Student: The target is D,D-heptose 1,7-bisphosphate phosphatase from Pseudomonadota.

Target sequence: MNQSQKNKALFLDRDGVVNVDHGYVYQSERFEFIEGVFSTCKAFYDAGYKIIIVTNQSGIGRGYYTEADFIALTSWMKAQFSAHQILISDVYFCPHHPKNALPEYLKQCACRKPAPGMLLQGISEHNIDPQQSIMVGDKKSDMQAAEQAGIATRVLVHSGQQFDDSAKQTADFIFNSINDLPALL

Starting minibinder sequence: MTDLSGLSPRVRKAAERFGRSMPREGDGPAWFRKNKDEAQALIDTVKDPEEKFILIKFLKQLKNMKN

Folding the sequences together gives this model.
């Protein structure tokens, strides 16, 4: 039983939310931050939100880049946030794919969105109250993972992949990008 | 509650209609599930960033209202 108040989190997909989705981005020189990401995350961080990134990275499973490549990029990305006085609480990733992956990554896993595994892990490890938390993603699978994890506010953004009406129905708000998010503070 | 005086007359009237329909009979989350598509349609019509901010803040407050 938790002895204190639970934390609130801003859960973010990476590609299409934090950075422009150029496809299989694994190098810092191709990592283009979306306008307003630092000011928005700073506002939420200062308001007491834990900022947690949850990202499908099937490029690892497909063999396009390695876990080491992802870890190096992630360290660089977290340093950029730290330079803006924002501490990223954690980054969860799924390297698996059920059909198109190297043998060690070829599986139907619990972590690949729309499954909620990465979100549930973040909730458990960081003592998060999902009812006070937000998920921001660019795909229906992000909204579905968040719903299954019990996250109360689900935001779909236009800054990544295009989505259809079925995805829109799974979201509470639809914004152009993360730059609109401070209205939810 | 969010001050709506910063909204244009059109957007303010629409927001006030949402406010009047808010859950005297129920809770904010249930109201929001019923009204989110219409609320989003209104958000999509607002081009001015400050007006959009005010509107979203108001709608979020309605969503979070408890009985």
């Amino acid at each position: 039983m938790n002895q204190s108040q639970k934390n609130k989190a801003l859960f973010l997909d990476r590609d299409g939310v934090v950075n422009v989705d150029h496809g299989y981005v694994y190098q810092s020189e191709r990592f283009e931050f979306i306008e307003g990401v630092f000011s928005t995350c700073k506002a939420f961080y200062d308001a007491g939100y834990k900022i947690i990134i949850v990202t499908n990275q099937s490029g690892i499973g497909r063999g396009y880049y390695t876990e080491a490549d992802f870890i190096a990029l992630t360290s660089w990305m977290k340093a950029q946030f730290s330079a803006h006085q924002i501490l990223i609480s954690d980054v969860y990733f799924c390297p698996h794919h059920p059909k198109n992956a190297l043998p060690e990554y070829l599986k139907q896993c619990a972590c690949r969105k729309p499954a909620p595994g990465m979100l549930l892990q973040g909730i458990s490890e960081h003592n998060i109250d999902p009812q006070q938390s937000i998920m921001v993603g660019d795909k229906k699978s992000d909204m579905q993972a968040a719903e299954q994890a019990g996250i109360a506010t689900r935001v779909l953004v236009h800054s990544g992949q295009q989505f259809d009406d079925s995805a829109k129905q799974t979201a509470d708000f639809i914004f152009n990008s993360i730059n609109d998010l401070p209205a939810l503070l | 509650m969010t001050d709506l005086s910063g909204l244009s007359p059109r957007v303010r009237k629409a927001a006030e209609r949402f406010g009047r329909s808010m859950p005297r009979e129920g809770d904010g989350p249930a109201w929001f599930r019923k009204n989110k598509d219409e609320a989003q349609a209104l958000i999509d019509t607002v081009k001015d960033p400050e007006e959009k901010f005010i509107l979203i803040k108001f709608l979020k407050q309605l969503k979070n209202m408890k009985n």

All structures and effects on binding here are computed predictions, plausible guesses rather than measurements.

What happens in the first trial, with Gly6Lys, Gln40Asn and Phe53His in the binder?

Tutor: Predicted affinity increases, and all three edits enter the baseline. On the binder's second helix, Gln40 hydrogen-bonds to the backbone of target Ile174. The shorter Asn40 keeps that bond, adds one to the backbone of target Asp172, and rests against target Phe173. On the third helix, His53 retains Phe53's contact with target Ala183 but not Pro182, while binder Lys63 loses its bond to the backbone of target Ala152. Position 6, in a loop, makes no lasting contact either way. Asn40 is a tempting explanation, but no edit is isolated here.

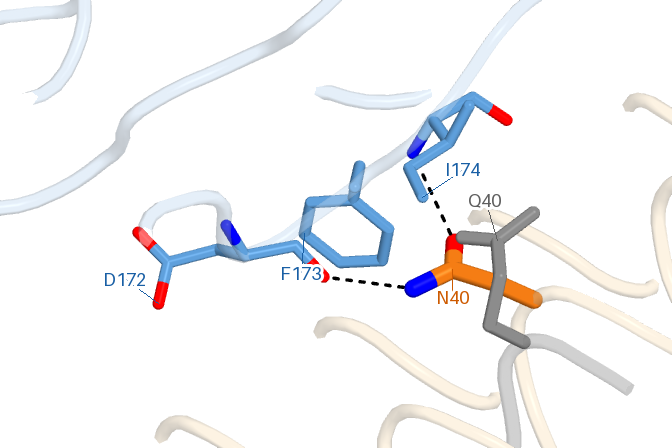
Gln40Asn beside target Asp172, Phe173 and Ile174, with the old side chain gray, the new one orange and target residues blue. The close-ups each come from a single predicted structure, whose polar contacts are dashed; the text counts only contacts that most of the models share.

Student: What does Glu51Ser do on the third helix?

Tutor: It is predicted to be very harmful, so Glu51 stays. Neither side chain steadily touches the target, and binder Lys36 and Lys63 even gain contacts, so the interface does not explain the result. Serine's weaker preference for helices might contribute.

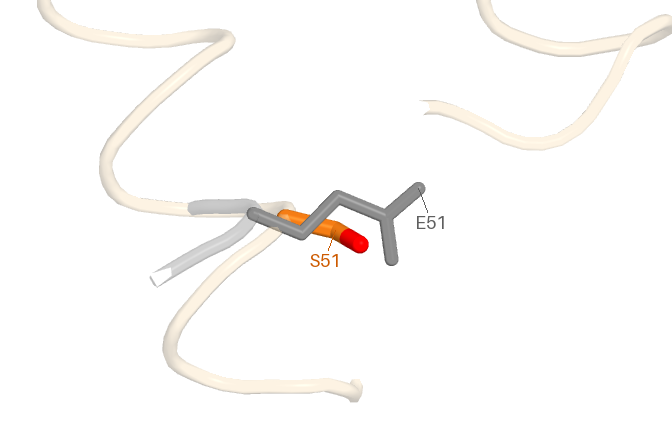
Glu51Ser, with no target residue near enough to draw.

Student: And His53Leu?

Tutor: The modelled interaction gets much weaker, and the baseline keeps His53. Both residues lie against target Ala183, so the contacts offer no clear cause. The site may prefer a flat ring, as in histidine or phenylalanine, to a branched side chain.

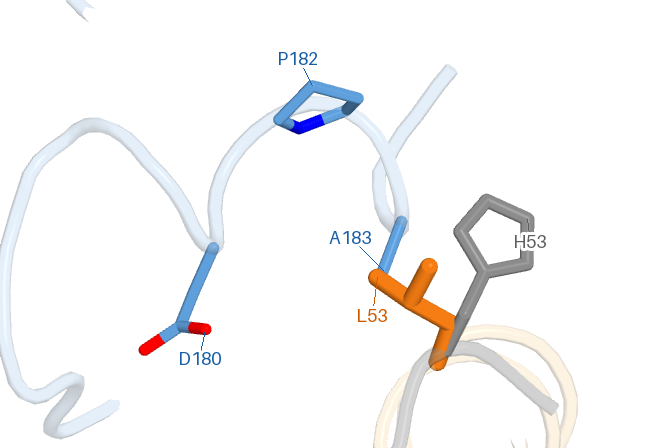
His53Leu near target Asp180, Pro182 and Ala183.

Student: How does Ile43Leu fare on the second helix?

Tutor: Predicted affinity decreases sharply, so the edit is dropped. Ile43 only grazes Phe173 and Phe175 on a target strand, yet with leucine the binder cannot be placed reliably. The two side chains differ just in branching, which suggests that shape matters beside these rings, beyond being hydrophobic.

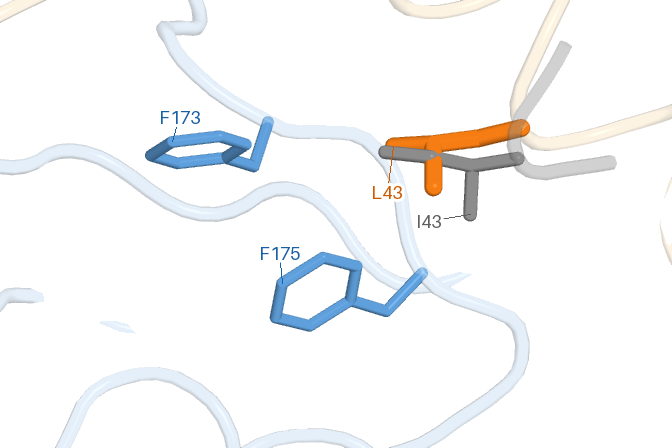
Ile43Leu beside target Phe173 and Phe175.

Student: What about Phe32Glu, Asp37Asn and Ile56Val together?

Tutor: That combination is predicted to be very harmful, and none of it is kept. In the baseline, Phe32 lies against target Asp172 and Phe173, Ile56 nestles among target Phe175, Ala183 and Leu184, and Asp37 has no regular partner. The variant has no dependable bound arrangement. Glutamate could put negative charge beside target Asp172, and valine could underfill a hydrophobic patch, but their effects cannot be separated.

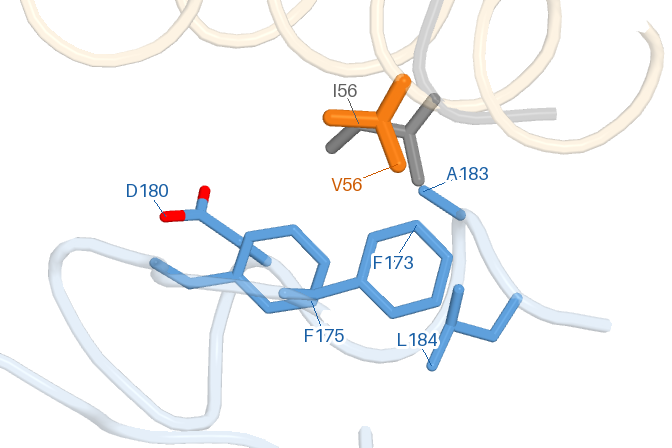
Ile56Val with target residues including Phe175, Ala183 and Leu184.

Student: Near the binder's C-terminus, what comes of Met65Ile?

Tutor: The modelled interaction gets weaker, so Met65 remains. Neither residue at this loop position engages the target consistently, leaving the loss unexplained by contacts.

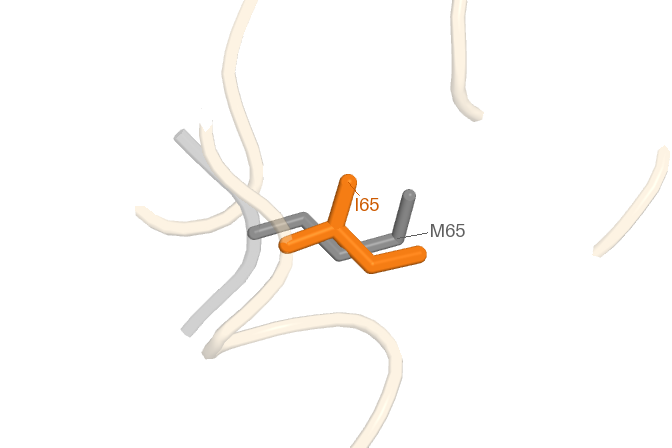
Met65Ile, with no target residue within drawing range.

Student: What follows from Lys63Ala?

Tutor: Predicted affinity decreases, and Lys63 is retained. From the third helix, its long side chain leans on target Asp172 and Phe173. With alanine the binder sits differently, and the backbone of Ala63 hydrogen-bonds to target Ser75. Lysine's reach may help hold the binder at its original site.

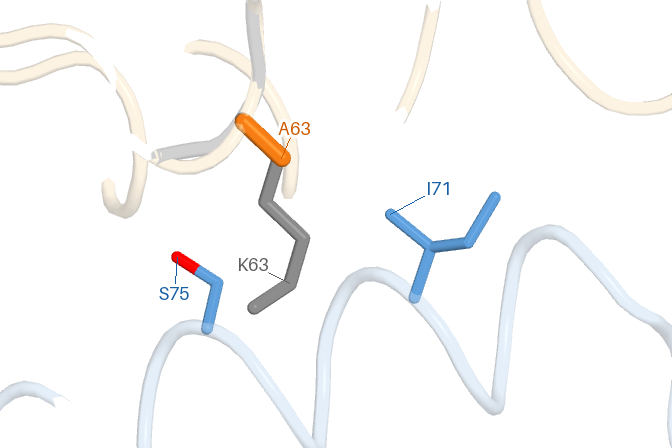
Lys63Ala near target Ile71 and Ser75, with the old binder superimposed on the new pose.

Student: How about Asp37Ala on the second helix?

Tutor: It is predicted to be helpful, and Ala37 joins the baseline. Neither residue has a persistent target contact, so any reason is indirect. Alanine favors helices more than aspartate does, and may steady the segment carrying binder Lys36 and Asn40.

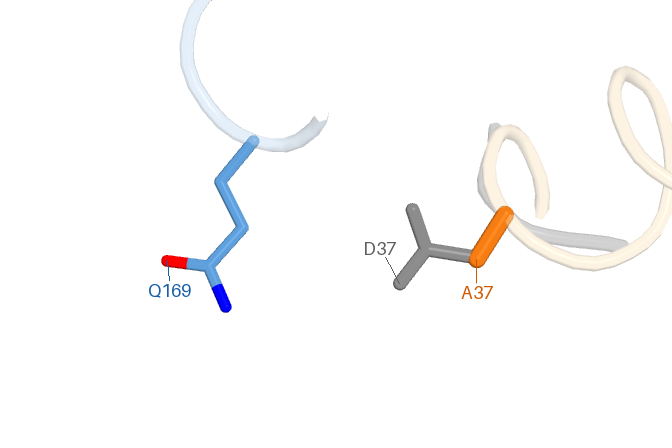
Asp37Ala near target Gln169.

Student: What is the outcome for Asn40Leu?

Tutor: The modelled interaction becomes far weaker, so Asn40 stays. Its amide bonds to the backbone of target Asp172 and Ile174. Leucine is similar in size, but its side chain cannot hydrogen-bond, and the binder's placement becomes uncertain. This stretch of target backbone probably needs a polar partner.

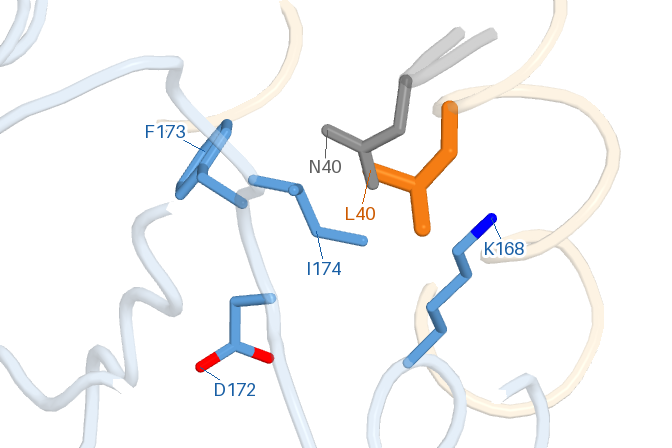
Asn40Leu with target Lys168, Asp172, Phe173 and Ile174.

Student: And a trial combining Asp44Ser, Lys52Glu and Lys60Arg?

Tutor: Predicted affinity decreases steeply, leaving the baseline unchanged. Before the edits, Asp44 brushes target His158 and Asn176, Lys52 forms a salt bridge with target Asp180, and Lys60 bonds to the backbone of target Leu184 and Leu185. Afterwards no convincing complex emerges. Reversing the charge at 52 could turn attraction into repulsion, although either other edit may share the blame.

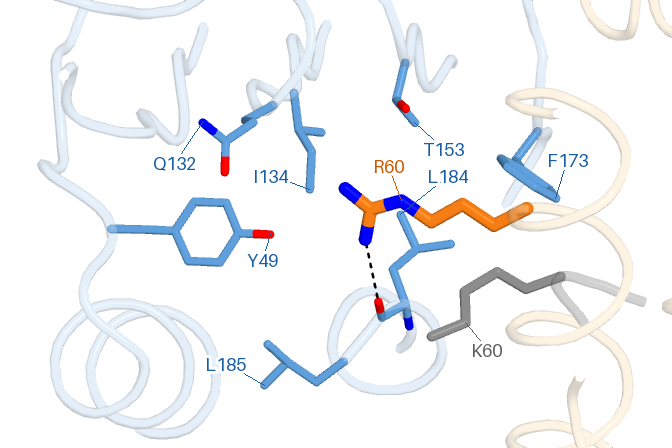
Lys60Arg with target residues including Thr153, Phe173, Leu184 and Leu185.

Student: What does Lys60Tyr do alone?

Tutor: The modelled interaction gets stronger, and Tyr60 is carried forward. This third-helix position gives up lysine's bonds to the backbone of target Leu184 and Leu185, but keeps touching Leu184 and now presses against target Thr153 and Phe173. Binder Lys63 gains a hydrogen bond to target Thr153, while binder Lys52 loses its salt bridge. A broad ring covering this largely nonpolar surface seems to outweigh the lost polar contacts.

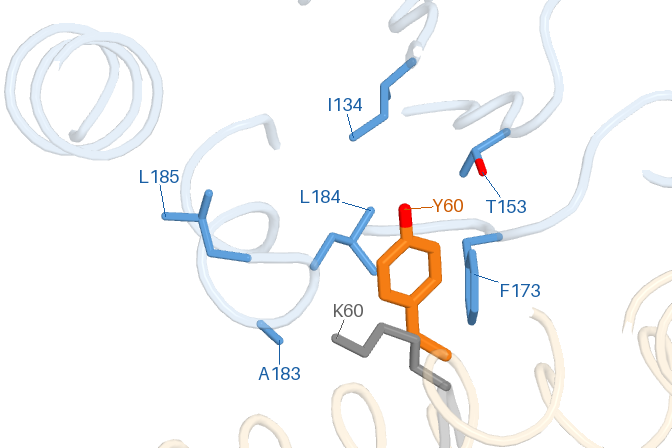
Lys60Tyr among target residues including Thr153, Phe173 and Leu184.

Student: How do Asn40Asp, Ile43Glu and Tyr60Trp fare together?

Tutor: They are predicted to be very harmful and are discarded. The binder has no trustworthy position, so only the old contacts offer clues. Aspartate lacks the hydrogen-bond donor that Asn40 offers the target backbone, glutamate puts charge where Ile43 meets target Phe173, and tryptophan may be too bulky for Tyr60's place. Any of these could be responsible.

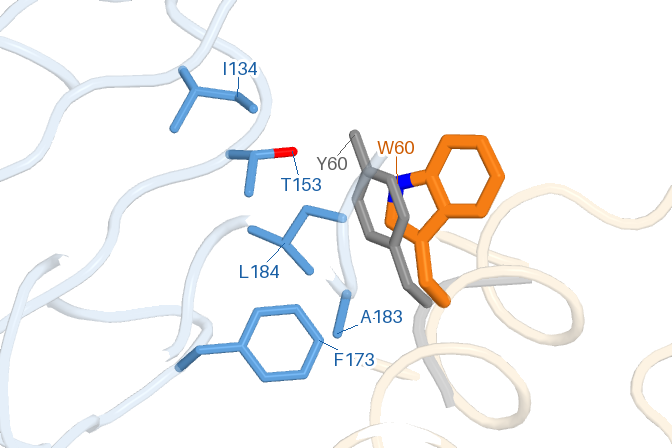
Tyr60Trp near target Thr153, Phe173 and Leu184, with the variant superimposed on the earlier design's pose.

Student: What about Asn40Gln, Tyr60Arg and Lys63Arg?

Tutor: Predicted affinity decreases greatly, so the baseline stands. The edits lengthen the amide at 40, remove the ring lying on target Phe173, and replace a lysine that bonds to target Thr153 and the backbone of Ala152. The resulting complex is too uncertain to read new contacts from. Since the starting design accommodates Gln40, the arginines are likelier suspects, though neither is tested alone.

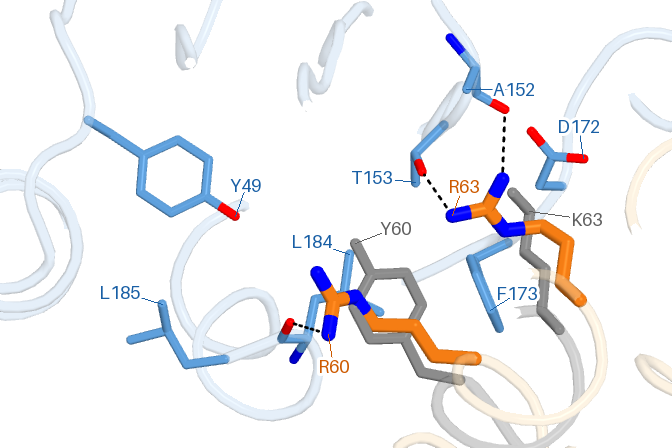
Lys63Arg and Tyr60Arg with target residues including Ala152, Thr153, Phe173 and Leu184.

Student: What happens with Glu50Arg?

Tutor: It is predicted to be harmless, but brings no clear gain and is not adopted. Neither residue at this third-helix position holds on to the target, which may be why reversing the charge matters so little.

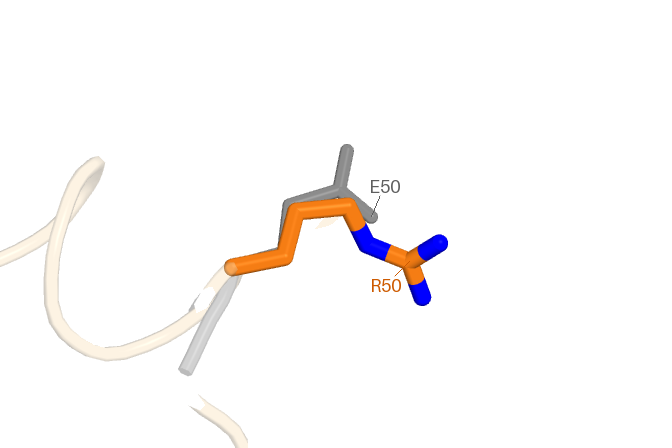
Glu50Arg, with no target residue close enough to show.

Student: And Gly19Ala, Pro29Leu and Asn40Gln?

Tutor: Predicted affinity is about unchanged, and the baseline stays. Position 19, on the first helix, remains without a steady contact, while Leu29 newly skims target Ala152. Gln40 keeps the bond to the backbone of target Ile174 but loses Asn40's contacts with target Asp172 and Phe173. Meanwhile, binder Arg33 gains a salt bridge with target Asp172 and a bond to the backbone of Ala152, though it also approaches the like-charged target Arg154. Gains and losses may cancel, or either amide may simply serve at 40.

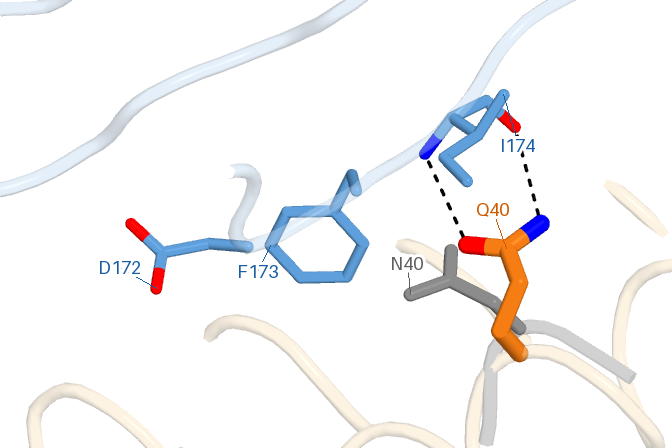
Asn40Gln beside target Asp172, Phe173 and Ile174.

Student: What does Lys57Met change?

Tutor: The modelled interaction is about as strong as before, and Lys57 is kept. From the third helix, lysine bonds to the backbone of target Leu185, whereas methionine rests on target Ala183. It looks like an even trade of a polar contact for a nonpolar one.

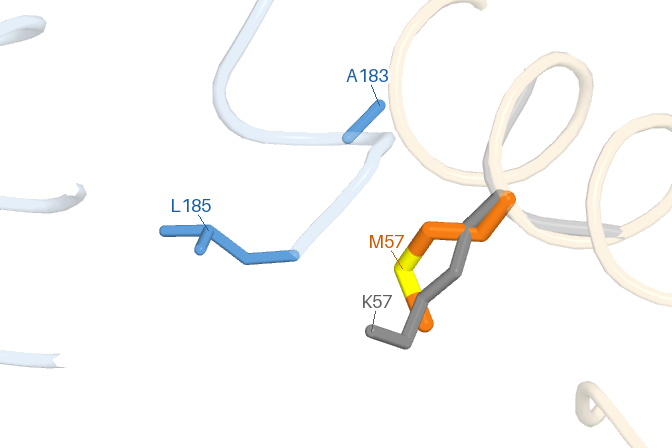
Lys57Met near target Ala183 and Leu185.

Student: Which design comes out best overall?

Tutor: The one carrying Gly6Lys, Asp37Ala, Gln40Asn, Phe53His and Lys60Tyr. Its modelled interaction is far stronger than the starting design's, and its interface is predicted with confidence.

Final sequence: MTDLSKLSPRVRKAAERFGRSMPREGDGPAWFRKNKAEANALIDTVKDPEEKHILIKFLYQLKNMKN

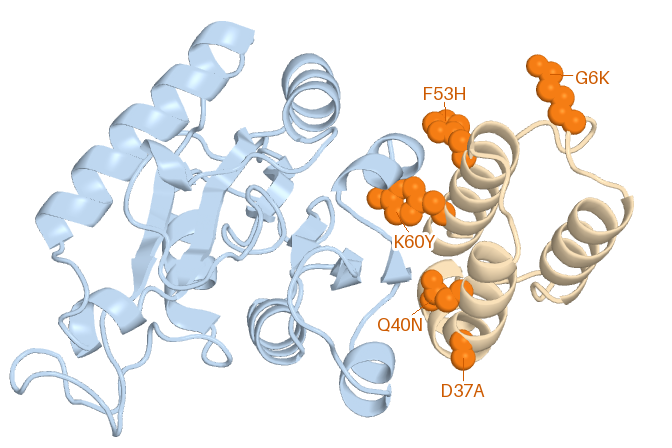
The whole final complex, with the target pale blue, the binder pale orange and side chains that differ from the start as orange spheres.

Student: So what does this target want from a binder?

Tutor: The predictions favor two helices covering the target's Phe173 to Phe175 strand and the helix bearing Ala183 and Leu184. Binder Phe32, Ile43 and Ile56 supply hydrophobic packing, with isoleucine's shape preferred over leucine's at 43. Tyrosine is favored over lysine at 60, where it spans target Thr153, Phe173 and Leu184, and histidine over leucine at 53.

Around that core, they favor polar side chains that reach the target backbone: an amide at 40 for Ile174, with asparagine also reaching Asp172, and lysines at 36 for Gln169 and Ala171 and at 63 for Ala152. Binder position 57 accepts lysine or methionine.

They argue against leucine at 40 and alanine at 63. Less certainly, because those edits come in groups, they discourage acidic residues at 32, 40, 43 and 52, and arginine at 60. Binder positions without steady contacts matter too, with the predictions favoring Ala37, Glu51 and Met65 over the alternatives tried.